Interviewer: What is the target?

Designer: A peptidoglycan-binding protein from Actinomycetes, possibly just one domain of it.

Interviewer: And the site?

Designer: A surface of helices and loops, rich in tryptophan and tyrosine. All structures and binding effects here are computed, and none has been tested experimentally.

Interviewer: The target sequence is: MRTTILSRTLLSATTVVALAAGSLAAAGTGFAAPSAARPAATTEAVTPQAVNNLGLNATEAKKVQHWLKTYWGYTGAIDGRLGTNSWKAFQRCLKKYWGYTGPIDGIVGKGTVQGLQRLLKAYWGYTGGIDGIAGSGTRAAFKHFANGR

The starting design, a 93-residue minibinder, is: QEFDPNDPAARERRILLEFADSDPEAKKKAKSPAEAFRYLFEAIDNGDEEIMRKFAEVLRRHGIDSPEEMVEFLAAFGFSEEEISRFRRAVFQ

Each variant is compared with the parent sequence, the best design so far. What happens with the binder mutations Phe3→Tyr + Glu68→Tyr + Gly78→Ser?

Designer: The variant ranks lower and cannot be placed reliably. In the parent, loop residue Gly78 hydrogen-bonds through its backbone to target Arg149, Phe3 only grazes target Gly99, and Glu68 makes no lasting contact. Serine may disturb the loop, but the mutations cannot be separated.

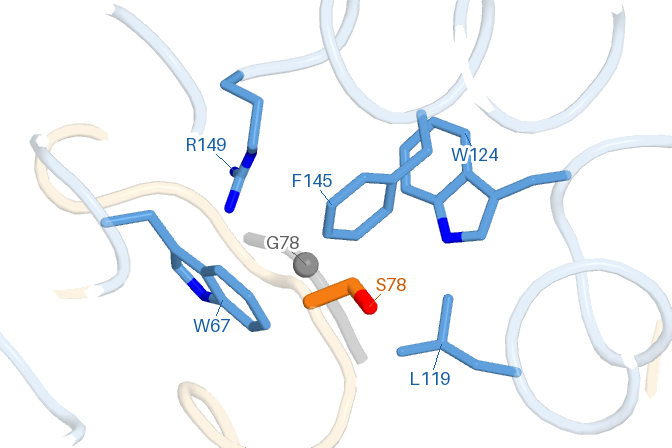
Gly78→Ser overlaid on the parent's pose near target Trp124 and Arg149, with the old side chain gray, the new orange and target residues blue. Only one of the repeated predictions is pictured each time, with dashes for its possible hydrogen bonds; the text follows the consensus of the predictions, so the two can differ.

Interviewer: What about Ala75→Lys?

Designer: Predicted affinity falls sharply. Ala75, in the binder's fifth helix, rests against target Tyr71 and hydrogen-bonds through its backbone to target Trp67. The variant's placement is uncertain, but a long, charged side chain probably fits poorly among these rings.

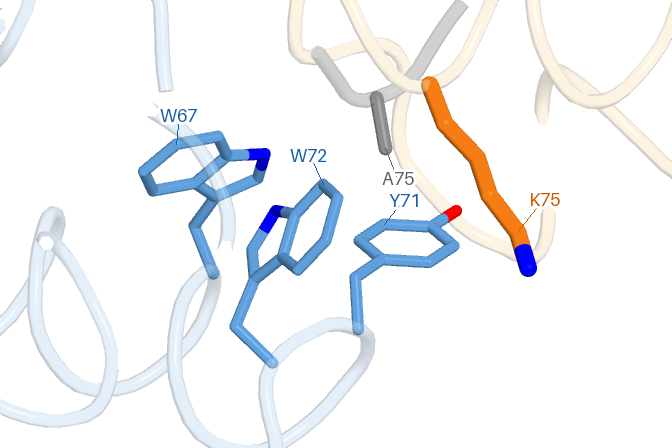
Ala75→Lys beside target Trp67, Tyr71 and Trp72.

Interviewer: And Ala75→Ser?

Designer: It is predicted to diminish binding, again without a dependable pose. Serine is small, so size may not be everything: its hydroxyl probably suits target Tyr71 less than alanine's methyl does, and it favors helices less.

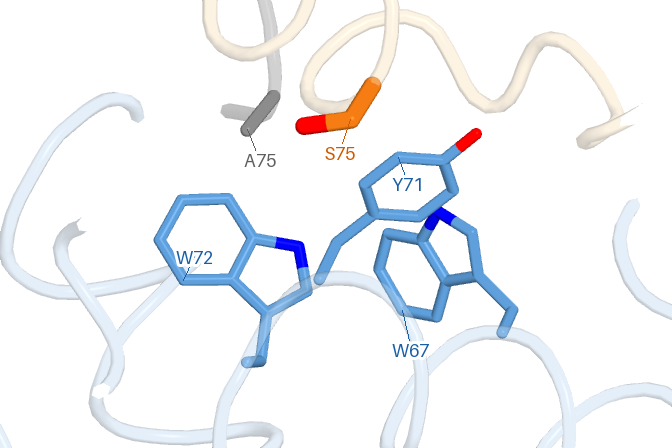
Ala75→Ser with target Trp67, Tyr71 and Trp72.

Interviewer: How does Glu12→Asn fare?

Designer: It ranks higher and joins the parent sequence. In the first helix, glutamate only brushes target Tyr97, whereas asparagine hydrogen-bonds to that residue's backbone. Binder Pro8 and Phe73 also gain contact with Tyr97, suggesting that the shorter, neutral amide allows a snugger fit.

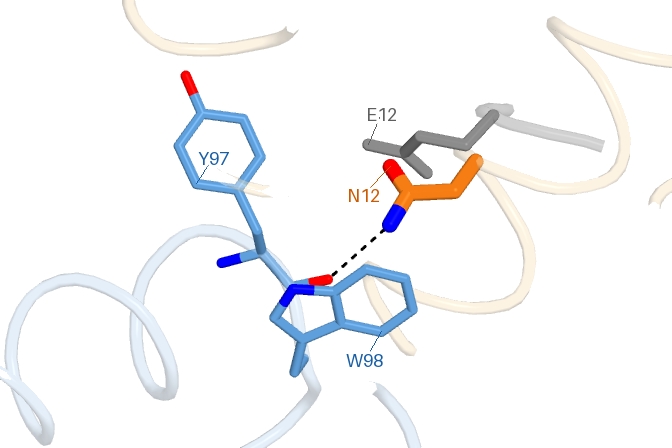
Glu12→Asn near target Tyr97 and Trp98.

Interviewer: What does Phe73→Val + Ala76→Val do?

Designer: The calculation strongly disfavors it and finds no trustworthy arrangement. In the parent's fifth helix, Phe73 meets target Tyr97, while Ala76 nestles against target Trp72 and Tyr97 and makes a backbone hydrogen bond to Trp98. Losing a ring, crowding position 76 or straining the helix with branched valines could each contribute.

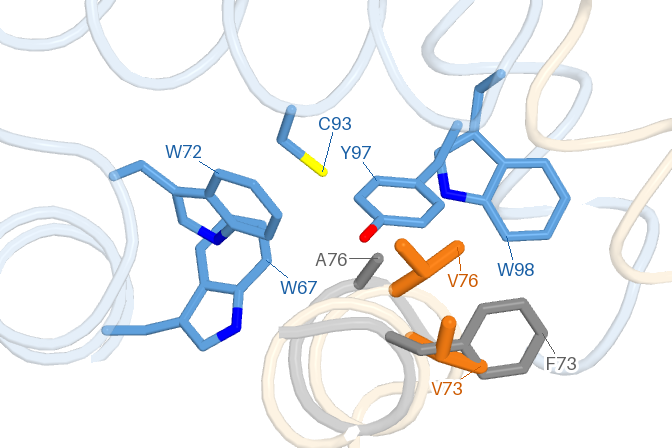
Phe73→Val + Ala76→Val overlaid on the parent's pose near target Trp72, Tyr97 and Trp98.

Interviewer: And Gly78→Glu?

Designer: It is much less likely to bind, by the model. Glutamate might seem a natural partner for target Arg149, but the parent's bond uses the backbone, and the variant has no clear pose. The loop may need glycine's small size or unusual backbone angles.

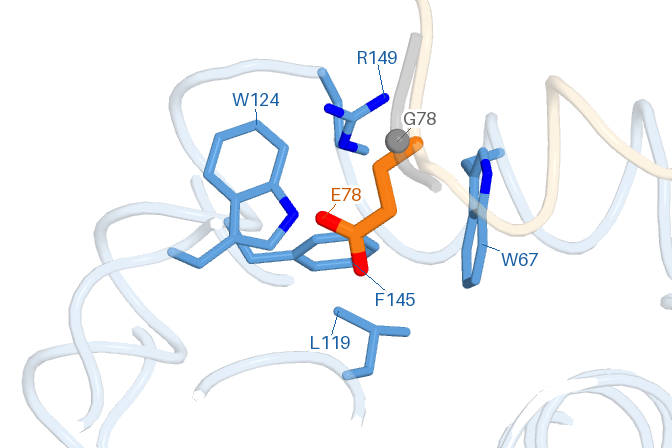
Gly78→Glu overlaid on the parent's pose near target Trp124, Phe145 and Arg149.

Interviewer: What comes of Glu72→Lys?

Designer: Predicted affinity falls. Binder Glu72, in the fifth helix, lies against target Trp72, Lys96 and Tyr97, with a salt bridge to Lys96 and a hydrogen bond to Tyr97. Lysine keeps only the Trp72 contact, and its positive charge presumably repels Lys96.

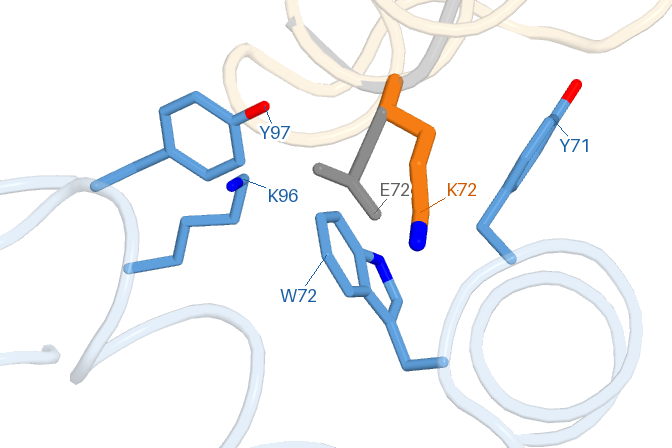
Glu72→Lys with target Trp72, Lys96 and Tyr97.

Interviewer: How about Ala76→Ser?

Designer: This one ranks lower. Serine retains alanine's contacts with target Trp72, Tyr97 and Trp98, though binder Pro8 loses touch with target Gly99. The local contacts don't explain the drop; perhaps burying a hydroxyl among aromatic rings is costly.

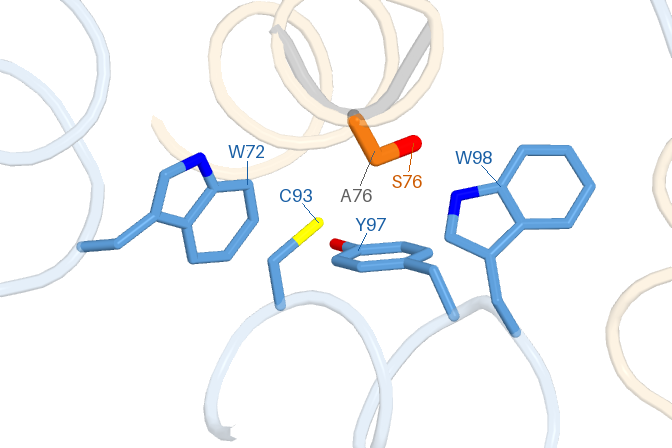
Ala76→Ser near target Trp72, Tyr97 and Trp98, with the parent overlaid on the variant's pose.

Interviewer: And Glu72→Asp + Ala75→Gln?

Designer: Together they are predicted to diminish binding greatly, leaving the pose unresolved. Aspartate keeps the charge but may be too short to reach target Lys96 and Tyr97, while glutamine brings polar bulk toward target Tyr71. Either could be responsible.

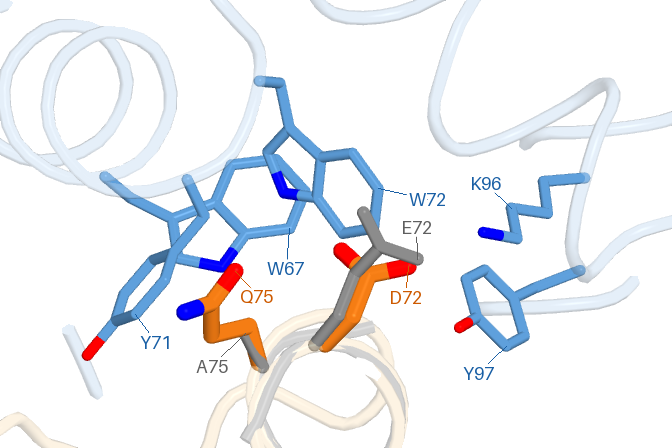
Glu72→Asp + Ala75→Gln overlaid on the parent's pose near target Tyr71, Lys96 and Tyr97.

Interviewer: What about Ala75→Arg?

Designer: It ranks far lower, with no reliable placement. Arginine can stack on aromatic rings, but alanine's backbone bond to target Trp67 probably holds the helix too close to leave room for it.

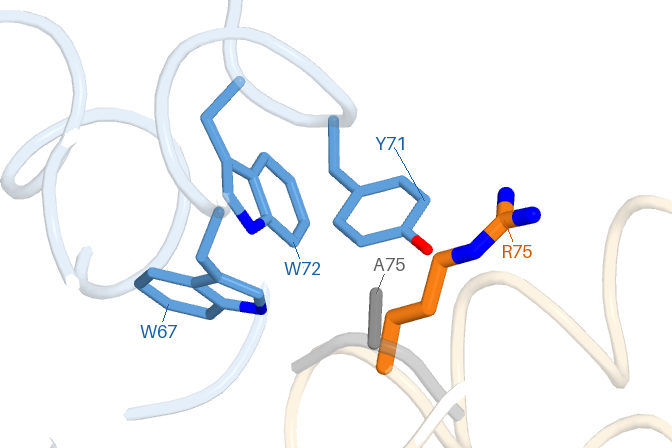
Ala75→Arg beside target Trp67, Tyr71 and Trp72.

Interviewer: How does Ala9→Val + Ser80→Gly turn out?

Designer: Predicted affinity rises, and both mutations are carried forward. Valine, in the first helix, keeps alanine's contact with target Trp98 and may cover more of the ring. Glycine gives up loop residue Ser80's faint contact with target Arg149, and binder Pro8 loses target Gly99. Neither mutation can be credited separately.

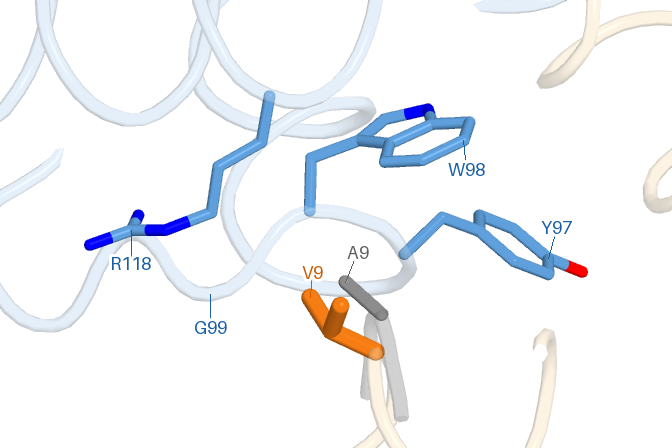
Ala9→Val near target Trp98, Gly99 and Arg118.

Interviewer: And Glu50→Ser + Ala76→Gly?

Designer: The pair is heavily disfavored by the calculation. Position 50, in the fourth helix, has no stable target contact either way. Gly76 keeps the backbone bond to target Trp98 but loses Trp72 and Tyr97, making it the likelier cause.

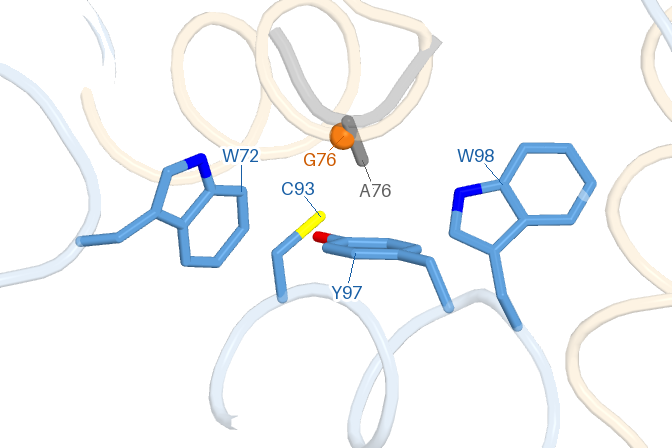
Ala76→Gly with target Trp72, Tyr97 and Trp98.

Interviewer: What happens with Phe73→Lys + Gly78→Tyr?

Designer: Predicted affinity drops steeply, and the model cannot settle on a pose. Lysine replaces the ring touching target Tyr97, while tyrosine adds bulk to the loop beside target Arg149. Both are plausible liabilities.

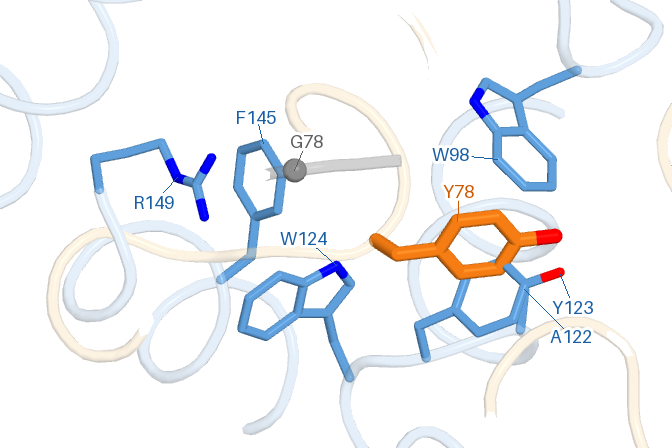
Gly78→Tyr overlaid on the parent's pose near target Tyr123, Trp124 and Arg149.

Interviewer: And Leu16→Phe + Ala75→Met + Phe77→Leu?

Designer: That variant is far less likely to bind, by the model, and its placement is unclear. In the parent, Leu16 in the first helix touches target Tyr123, and Phe77 in the fifth touches target Trp98 and Tyr123. Given the earlier results at position 75, methionine is a suspect, though it isn't isolated.

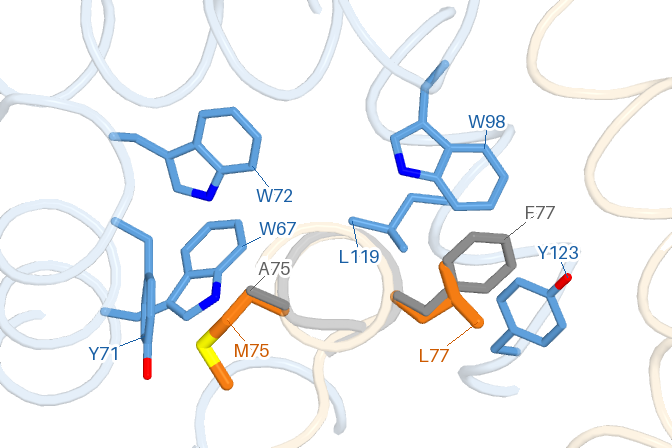
Ala75→Met + Phe77→Leu among target Trp67, Tyr71, Trp98 and Tyr123.

Interviewer: What does Ala76→Gly do alone?

Designer: It ranks far lower. Again the backbone bond to target Trp98 survives while the Trp72 and Tyr97 contacts vanish, so this mutation suffices for a large predicted loss. Alanine's methyl probably both fills a small hollow and steadies the helix.

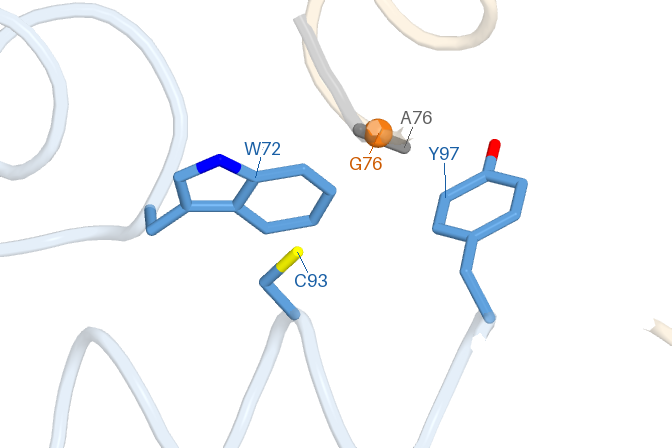
Ala76→Gly near target Trp72, Cys93 and Tyr97, with the parent overlaid on the variant's pose.

Interviewer: How about Val9→Trp?

Designer: The calculation disfavors it. Tryptophan keeps valine's contact with target Trp98 and also reaches target Arg118, so the contacts don't explain the result. Touching more of the target need not mean fitting better.

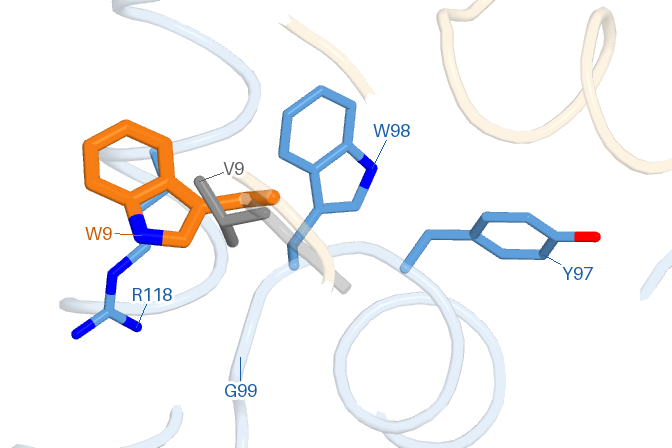
Val9→Trp near target Trp98 and Arg118.

Interviewer: And Phe3→Tyr + Leu16→Met + Phe77→Leu?

Designer: This is predicted to boost binding greatly and becomes the parent sequence. Tyr3, like the phenylalanine, has no steady hold on the target, and Met16 preserves the contact with target Tyr123. Leu77 gives up target Trp98 but keeps Tyr123 and the backbone hydrogen bond to Trp124, while binder Ala75 gains target Trp72.

The smaller leucine may let the helix seat better, although the credit belongs to the set. Both Tyr3 and Leu77 appeared in lower-ranking variants, so a combination's result is no verdict on each member.

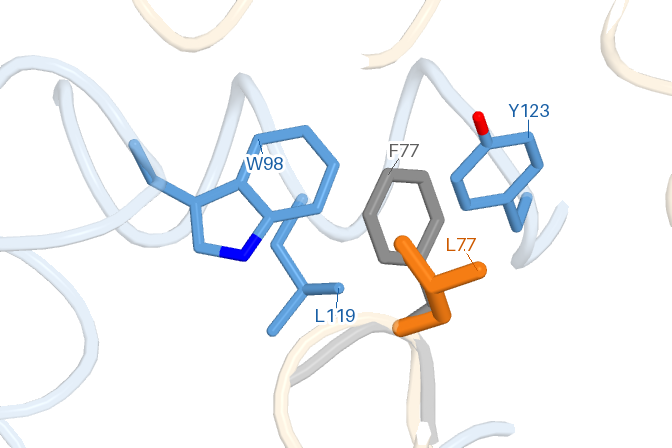
Phe77→Leu with target Trp98, Leu119 and Tyr123.

Interviewer: What about Leu77→Phe + Gly80→Ala?

Designer: Predicted affinity falls. Phenylalanine keeps the bond to target Trp124 but trades Tyr123 for Trp98 and Ala122, while Ala80 leans on target Arg149, which glycine only skimmed. Binder Arg38 gains target Tyr123, but Met16 loses it, and Ala75 loses target Trp72. That fits a preference for leucine at 77, though Ala80 may contribute.

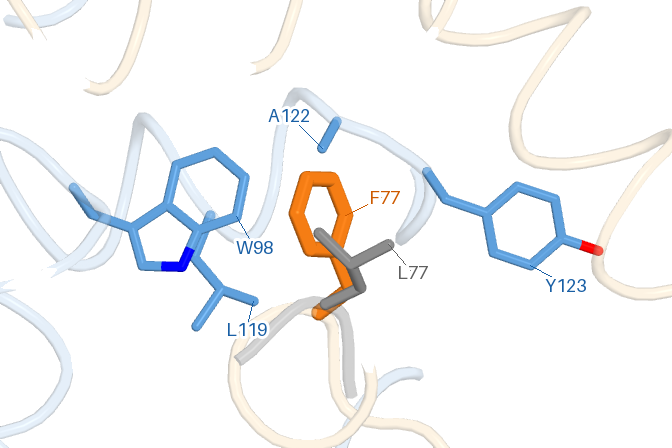
Leu77→Phe with target Trp98, Ala122 and Tyr123.

Interviewer: Which design is best overall?

Designer: The one carrying Phe3→Tyr + Ala9→Val + Glu12→Asn + Leu16→Met + Phe77→Leu + Ser80→Gly. It ranks far above the start, with a confidently modeled interface.

Its sequence is: QEYDPNDPVARNRRIMLEFADSDPEAKKKAKSPAEAFRYLFEAIDNGDEEIMRKFAEVLRRHGIDSPEEMVEFLAALGFGEEEISRFRRAVFQ

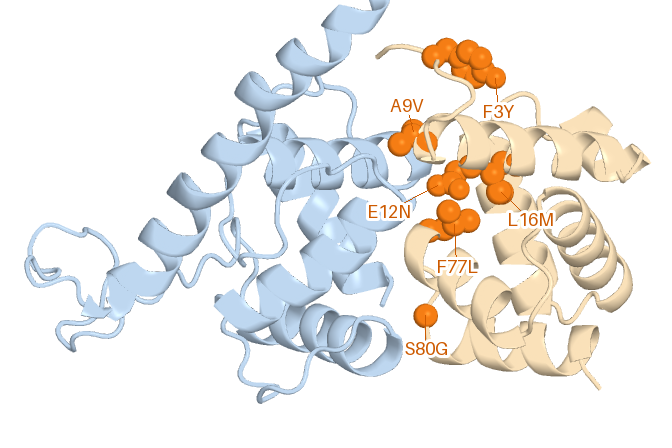
The final complex, with the target pale blue, the binder pale orange and side chains that differ from the start as orange spheres.

Interviewer: So what does this target want from a binder?

Designer: The predictions favor a helix fitted closely against its aromatic rings. On the binder, that means alanine at 75 and 76, glutamate at 72 to pair with target Lys96 and Tyr97, and glycine at 78, whose backbone meets target Arg149.

Around that core, they favor nonpolar side chains: Val9 on target Trp98, Phe73 on Tyr97, and Met16 and Leu77 on Tyr123, though the support comes from combined mutations. Asparagine is preferred to glutamate at 12, even though its hydrogen bond is not among the final contacts.

They disfavor bulk or polarity at 75, serine or glycine at 76, a positive charge at 72, tryptophan at 9 and, in every variant tried, replacing Gly78.